An arginine stood out from one of the target's helices, offering a charged tip for polar partners and a long stem for nonpolar ones. Near it, a methionine and a leucine formed a greasy patch bordered by charged residues. The target was a DUF3574 domain-containing protein from Gammaproteobacteria, with this sequence: MVVKFANRLILLTLLLSTSHAYADEVYRLRLFFGLSLPGGGGVSLEQWQAFQNDEIVKAFDGFNVVDSIGYYKGKPERSKVVTVIVDEQGVEKAKMLASLYARRFGQDSVMLVKVPVAEWDFIGPDYKSATHEQ

The starting design was an 87-residue minibinder: MTTITLNKDARIAFLIVLKALGLTPDDVKNMSDAYDIYLKIYDEKEKTKDPKLKRHFFKALDVFREAMLKGAANEGANATFKITYEQ

Modelled complex:
């Protein structure tokens, strides 16, 4: 009787561990920050750098920024595309920053794309040693 | 509820800036309030030329940014806040 209960407890613990592993899922996010202003003109480089350095840099340990031209219904718009790799808490932080940008620069929205990541890592110069000594 | 603890320098800037906006700490209740206040501080910071006052605005922006980031991470869009002070 006790052994059977212990086995069921072990199985429950394994299920909880599996659930905890789901809680540690990692996503690649892309945020598309449009640089057009509602009244015409654009978000200046200085304004973008301020948002980048005051908000994005302080929210995430690492990210990439690339320049882009987005097309919507045949109309081009310059944009900054920010890519981060984050957990679910980081997804919520990214949503907050996207909303902050939209309010600050009068945007209707900021497009966010979330893709689950099976694995990511930083590969050092010695990650593999075919000649390592025993 | 998300608790935001301010050290002495952050507390000074936070209270000075809120008072300048006609606000009190009790006005910082939730994520929507934090967003609105943050944007007001940002706009005043952009207008301000006095270096001392501008430093207070920068520190207050740090306080609200941290609150919003922590609140978003912990509770999402519906976060609520409690402001506390280090001795």
């Amino acid at each position: 009787m006790v052994v059977k209960f212990a086995n069921r407890l072990i199985l429950l613990t394994l299920l909880l561990s599996t659930s905890h592993a789901y809680a540690d899922e990692v996503y690649r996010l892309r945020l598309f920050f449009g640089l057009s202003l509602p009244g015409g003109g654009g978000v200046s480089l200085e304004q973008w750098q301020a948002f980048q350095n005051d908000e994005i840099v302080k929210a995430f340990d690492g990210f990439n920024v690339v320049d882009s031209i987005g097309y919507y219904k045949g109309k081009p718009e310059r944009s900054k595309v920010v890519t981060v790799i984050v957990d679910e808490q980081g997804v919520e932080k990214a949503k907050m920053l996207a909303s902050l940008y939209a309010r600050r620069f009068g945007q209707d929205s900021v497009m966010l794309v979330k893709v689950p990541v099976a694995e990511w890592d930083f590969i050092g110069p010695d990650y593999k040693s075919a000649t390592h000594e025993q | 509820m998300t608790t935001i603890t301010l050290n002495k320098d952050a507390r000074i800037a936070f209270l000075i800036v809120l008072k300048a906006l006609g606000l009190t700490p009790d006005d910082v209740k939730n994520m929507s309030d934090a967003y609105d206040i943050y944007l007001k501080i940002y706009d005043e910071k952009e207008k301000t030329k006095d270096p001392k006052l501008k430093r207070h605005f920068f520190k207050a922006l740090d306080v609200f940014r941290e609150a919003m980031l922590k609140g978003a991470a912990n509770e999402g869009a519906n976060a609520t806040f409690k402001i506390t002070y280090e001795q």

Every structure and binding outcome here was predicted by computation, and none was measured.

At the start, the binder's second helix met that arginine, R103, through Y35, D36 and L39, while Y38 reached target E55 and L100, and Y42 leaned on target R104. From the third helix, M68, L69 and A72 gathered around target M96, and A73 lay against target Q89 and K93. Binder D62 and R65 formed salt bridges with target K58 and E55, respectively. Each set of replacements was made in the best design so far and judged against it.

The first design, Y38->F + L39->Q, was predicted to bind far more weakly. Binder Y38 had hydrogen-bonded to target E55, and L39 had rested on target L100 and R103. No reliable pose emerged, but losing the tyrosine hydroxyl and placing a polar amide against a leucine were both plausible costs.

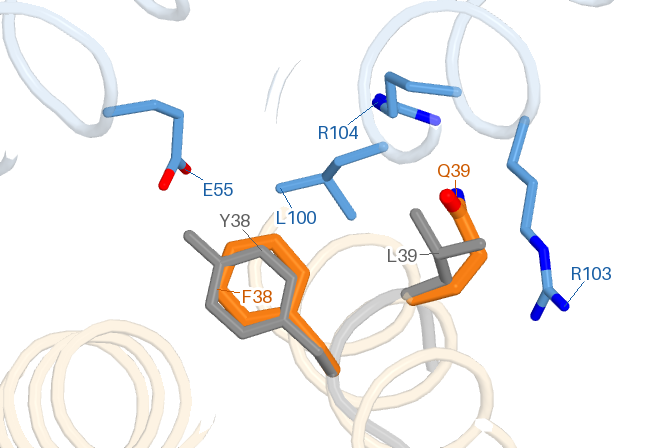
Y38->F + L39->Q laid onto the earlier pose near target E55, L100, R103 and R104, with old side chains gray, new ones orange and target residues blue. Throughout, dashed lines are the polar contacts of just the one model drawn; the text counts only contacts that most of the models share.

Y42->A + A73->R was computed to be highly unfavorable. Alanine removed the ring that had leaned on target R104, while arginine put a long, positive side chain where A73 had met target Q89 and K93. Lost packing or charge repulsion could have been responsible, but the binder could not be placed with confidence.

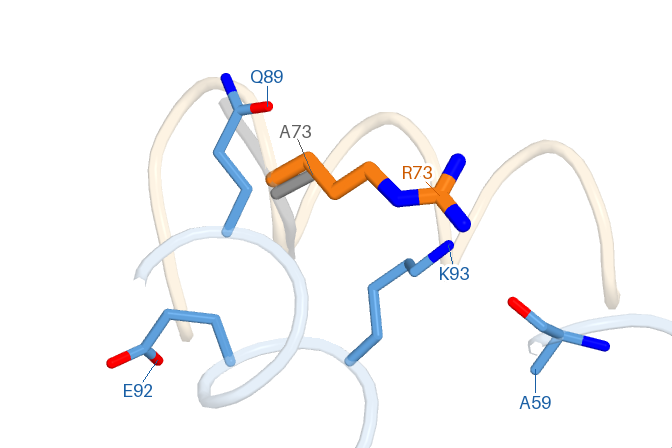
A73->R laid onto the earlier pose, with target A59, Q89, E92 and K93.

With Y35->L + Y38->L, the design was expected to be a much weaker binder. Binder Y35 had hydrogen-bonded to the backbone of target M96, and Y38 to target E55. Leucine side chains could supply neither bond, and the binding mode became uncertain.

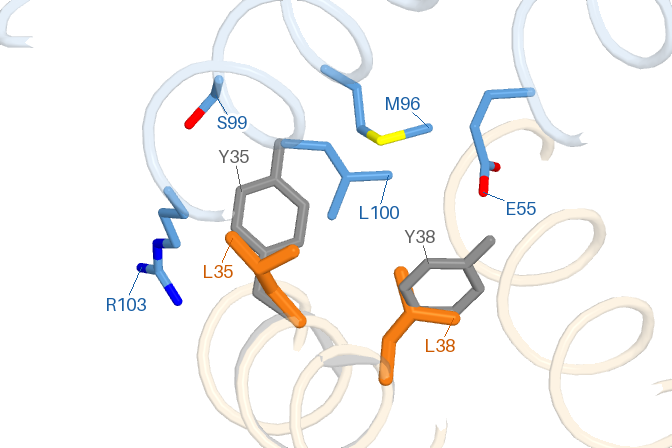
Y35->L + Y38->L laid onto the earlier pose, with target E55, M96, L100 and R103.

E44->Q + A77->P was predicted to be helpful, and it became the best design so far. The contacts did not explain why. Binder position 44 had no lasting contact with the target before or after, and position 77, in a loop, only grazed target E92 in both forms. Proline may have stiffened that loop, but the two replacements were not separated.

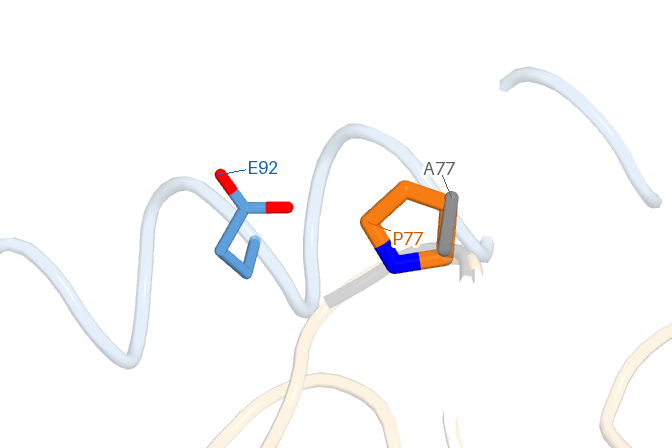
A77->P beside target E92.

Next came Y42->W + A73->Q, which was predicted to be very harmful. Both replacements added bulk, one where the binder had touched target R104 and the other against target Q89 and K93. Crowding was a reasonable guess, although there was no dependable pose to check it against.

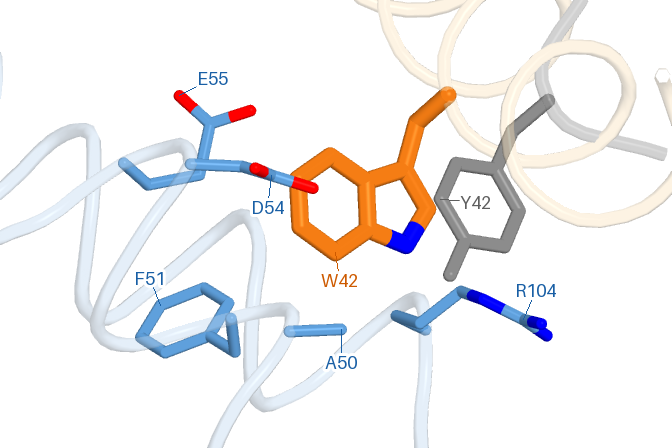
Y42->W with target A50, F51, D54, E55 and R104.

The design carrying Y38->R + L69->V was predicted to bind much more weakly. Arginine might in principle have paired with target E55, but it lacked the ring that had covered target L100. Valine shortened a side chain that had reached target A59, K93 and M96. No convincing complex remained, so the blame could not be divided.

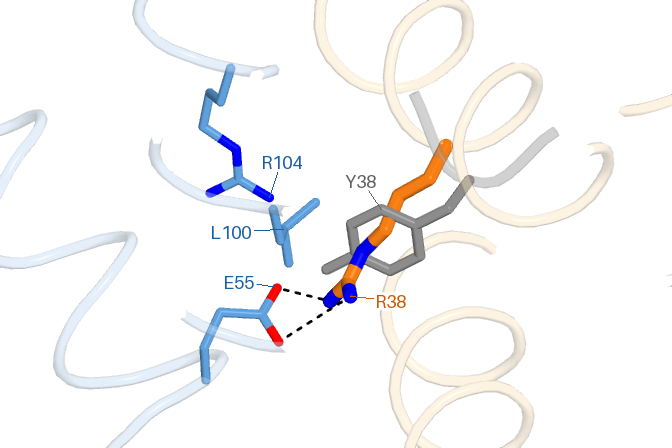
Y38->R with target E55, L100 and R104.

Y35->E + Y38->F was computed to be strongly unfavorable. Glutamate brought a charge to where a ring had lain on target M96, S99 and R103, and phenylalanine gave up the hydroxyl that had bonded to target E55. Any attraction between the new glutamate and R103 was apparently too little to secure a pose.

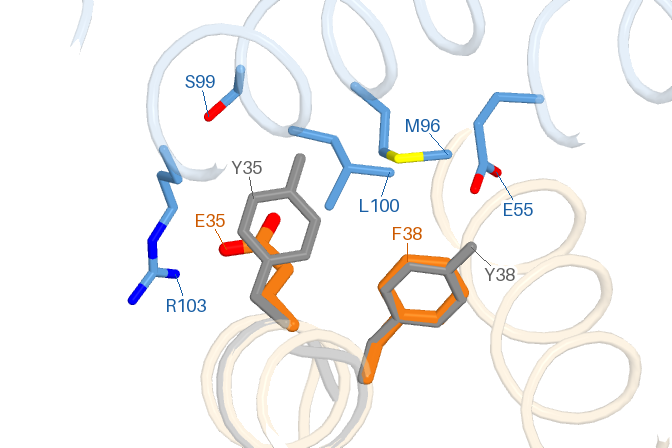
Y35->E + Y38->F laid onto the earlier pose, with target E55, M96, L100 and R103.

Combining Y35->I + L69->R gave what was expected to be a far weaker binder. Isoleucine could not keep the tyrosine's bond to the backbone of target M96, and arginine put a positive charge where leucine had nestled against target A59, K93 and M96. The pose was unresolved, and this pair alone could not show which replacement mattered.

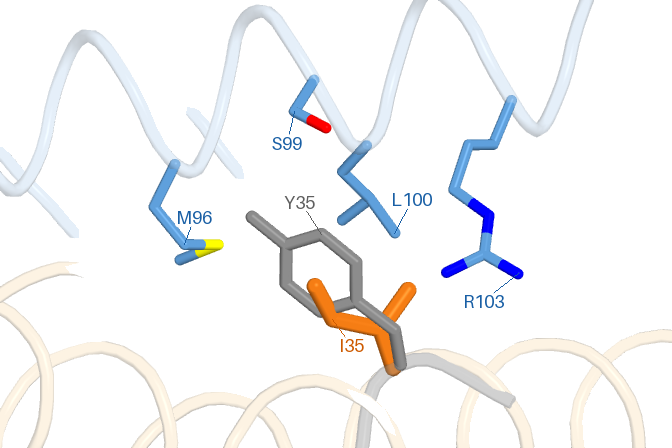
Y35->I laid onto the earlier pose, with target M96, S99, L100 and R103.

The single replacement R65->K was predicted to be very harmful. Binder R65 had hydrogen-bonded to the backbone of target D54 and lain along target E55 and K58, close to the latter's positive charge. Lysine gave no trustworthy pose. Perhaps it kept the repulsion while losing the reach and hydrogen bonding that had compensated for it.

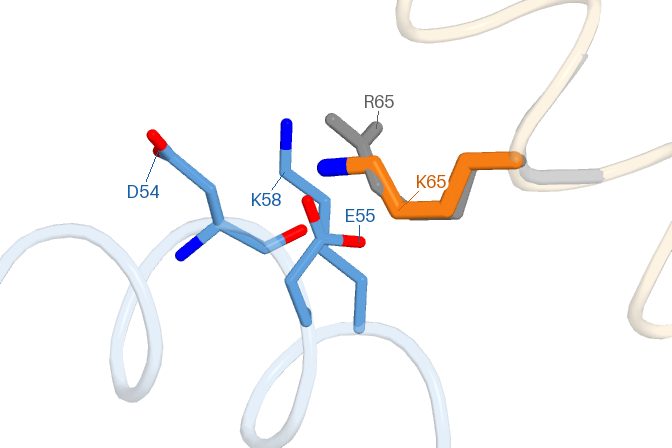
R65->K laid onto the earlier pose, with target D54, E55 and K58.

With Y35->I alone, the design was predicted to bind far more tightly, and the replacement was carried forward. Isoleucine gave up the bond to the backbone of target M96 and settled against target L100 and R103. Its neighbors joined in: binder M31 now touched M96, and binder S32 hydrogen-bonded to R103 through both backbone and side chain, although R65 lost its packing against target E55. The compact side chain probably let this part of the helix sit closer. In hindsight, L69->R was the likely problem in the earlier pair.

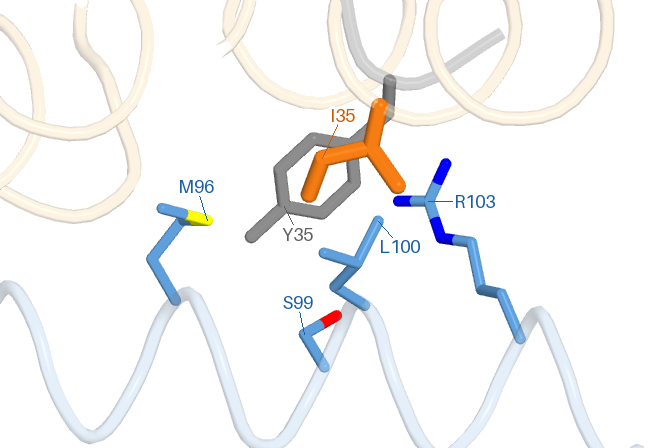
Y35->I with target M96, S99, L100 and R103.

At the same position, I35->L was computed to be highly unfavorable. Leucine still touched target L100 and R103 and even added M96, while a hydrogen bond that binder Y42 had been making to target D54 disappeared. Those changes hardly explained so large a drop. Since the two side chains are isomers, the inference was that shape mattered here beyond simple greasiness.

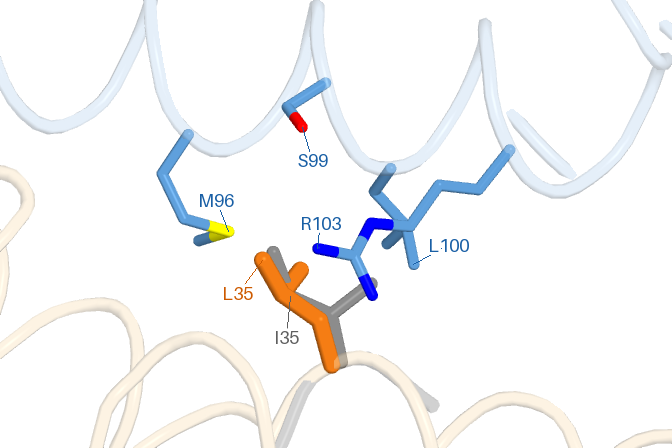
I35->L with target M96, S99, L100 and R103.

L15->E + K59->E was expected to make a stronger binder, and both replacements were kept. Neither binder position held a steady contact with the target, before or after. Elsewhere, binder R65 regained its packing against target E55, but lost its salt bridge to that residue and its bond to the backbone of target D54. The contacts offered no clear explanation, though a more negative binder might have suited the site's lysines and arginines.

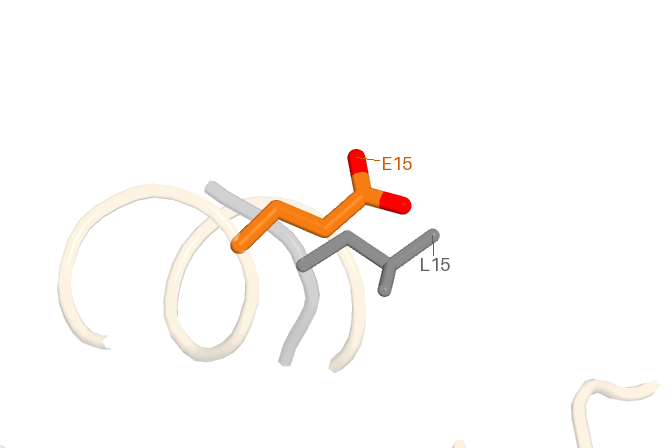
L15->E, with the old binder laid onto the new pose and no target residue close enough to draw.

The pair F58->K + R65->M was computed to be favorable and became the best design so far. Binder position 58 stayed out of steady contact. Methionine at 65 kept the packing on target E55, reached target L97, and removed a positive charge from beside target K58, which binder L69 now touched. Binder Y42 lost its bond to target D54. Unlike lysine, methionine plausibly traded repulsion for nonpolar contact, though its effect was not isolated from F58->K.

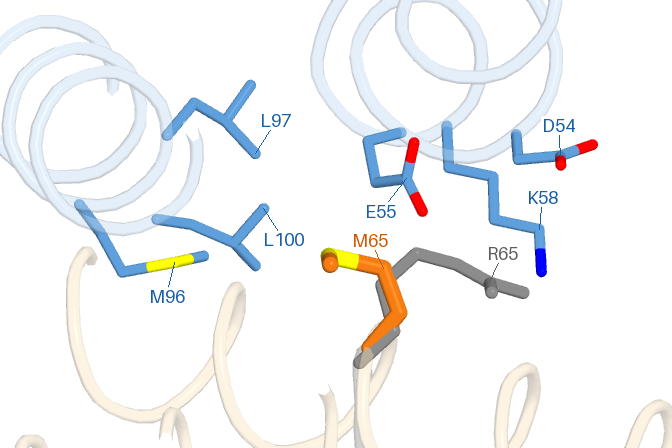
R65->M with target D54, E55, K58, M96, L97 and L100.

With D62->Y + A72->N, binding was predicted to be far weaker. Binder D62 had formed the salt bridge with target K58, and A72 had fitted against target E92 and M96. The binder adopted a different pose, in which neither new residue held a contact. The lost charge pair, a larger polar group in alanine's place, or both could have displaced it.

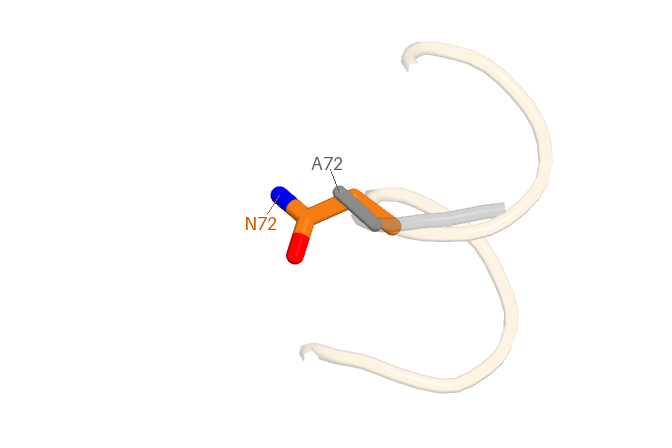
A72->N, with the old binder laid onto the new pose and no target residue close enough to draw.

M31->A + I35->D was predicted to be harmful. Aspartate made a salt bridge with target R103 and still touched L100, but alanine lost hold of target M96. Binder S32 also lost its bonds to R103, and A72 left target E92. Neither the new charge pair nor added packing by binder D62, M68 and L69 seemed to cover those losses.

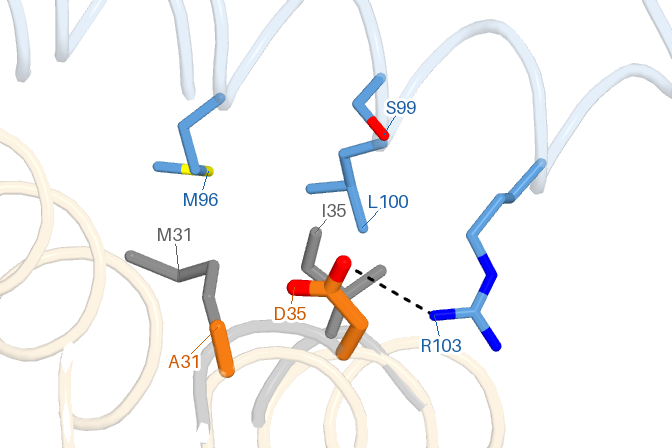
M31->A + I35->D with target M96, S99, L100 and R103.

The design with I35->V + A73->Y was expected to be a weaker binder. Valine kept the contacts with target L100 and R103. Tyrosine retained target Q89 and K93, added G90, hydrogen-bonded to target D87 and made a backbone hydrogen bond with Q89. The contacts did not account for the decline, a reminder that more of them need not mean a better prediction.

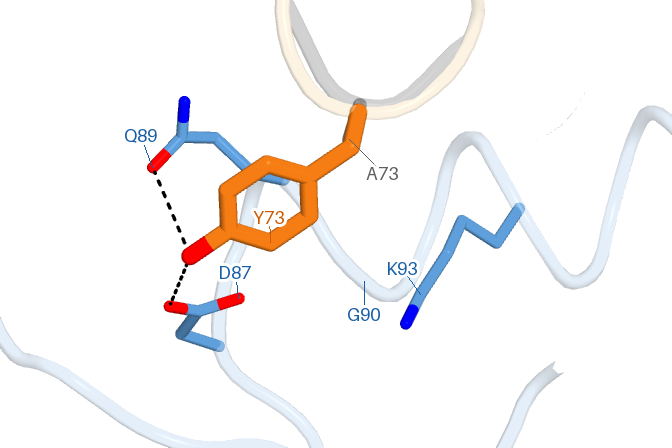
A73->Y with target D87, Q89, G90 and K93.

L39->A + L69->T was computed to be strongly unfavorable. Binder L39 had spanned target L100, R103 and R104, whereas alanine only brushed R103. Binder L69 had covered target K58, A59, K93 and M96, whereas threonine kept only K93. Although binder M68 gained target L100, S32 lost its bonds to R103 and M65 lost target L97. Shrinking both leucines probably loosened both helices at once.

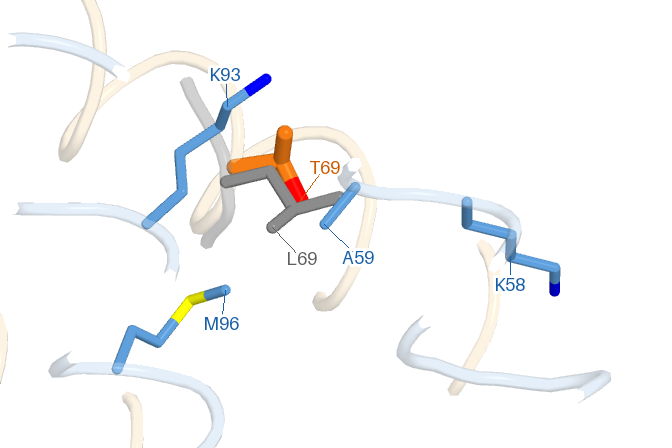
L69->T with target K58, A59, K93 and M96.

The best design overall carried L15->E + Y35->I + E44->Q + F58->K + K59->E + R65->M + A77->P. Its interface was modelled with confidence, and it was predicted to bind far more tightly than the starting design. Its sequence was: MTTITLNKDARIAFEIVLKALGLTPDDVKNMSDAIDIYLKIYDQKEKTKDPKLKRHFKEALDVFMEAMLKGAANEGPNATFKITYEQ

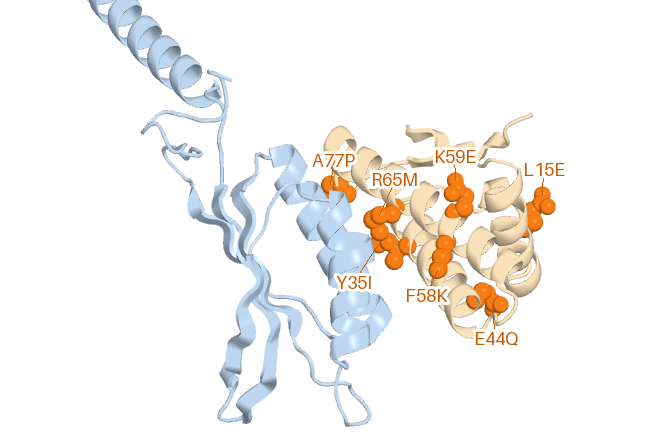
The whole final complex, with the target pale blue, the binder pale orange and side chains that differ from the start as orange spheres.

What the predictions favored was close nonpolar packing over target M96, L97 and L100, with polar partners around it. On the binder's second helix, the clearest preference was isoleucine at 35, well ahead of tyrosine or leucine. It shared target L100 and R103 with L39, while S32 and D36 bonded to R103 and M31 met M96. Tyrosines remained at 38, against target E55 and L100, and at 42, against target R104.

On the third helix, the favored arrangement had methionine at 65 reaching target L97, nonpolar M68 and L69 on target M96, an acidic D62 facing target K58, and small alanines at 72 and 73. Most of these positions were changed only in pairs, and S32, D36 and M68 never were, so their individual needs were less certain. The things to avoid, as predicted, were lysine at 65 and combinations that removed the tyrosines at 38 or 42, made the leucines at 39 or 69 smaller or more polar, or enlarged the two alanines.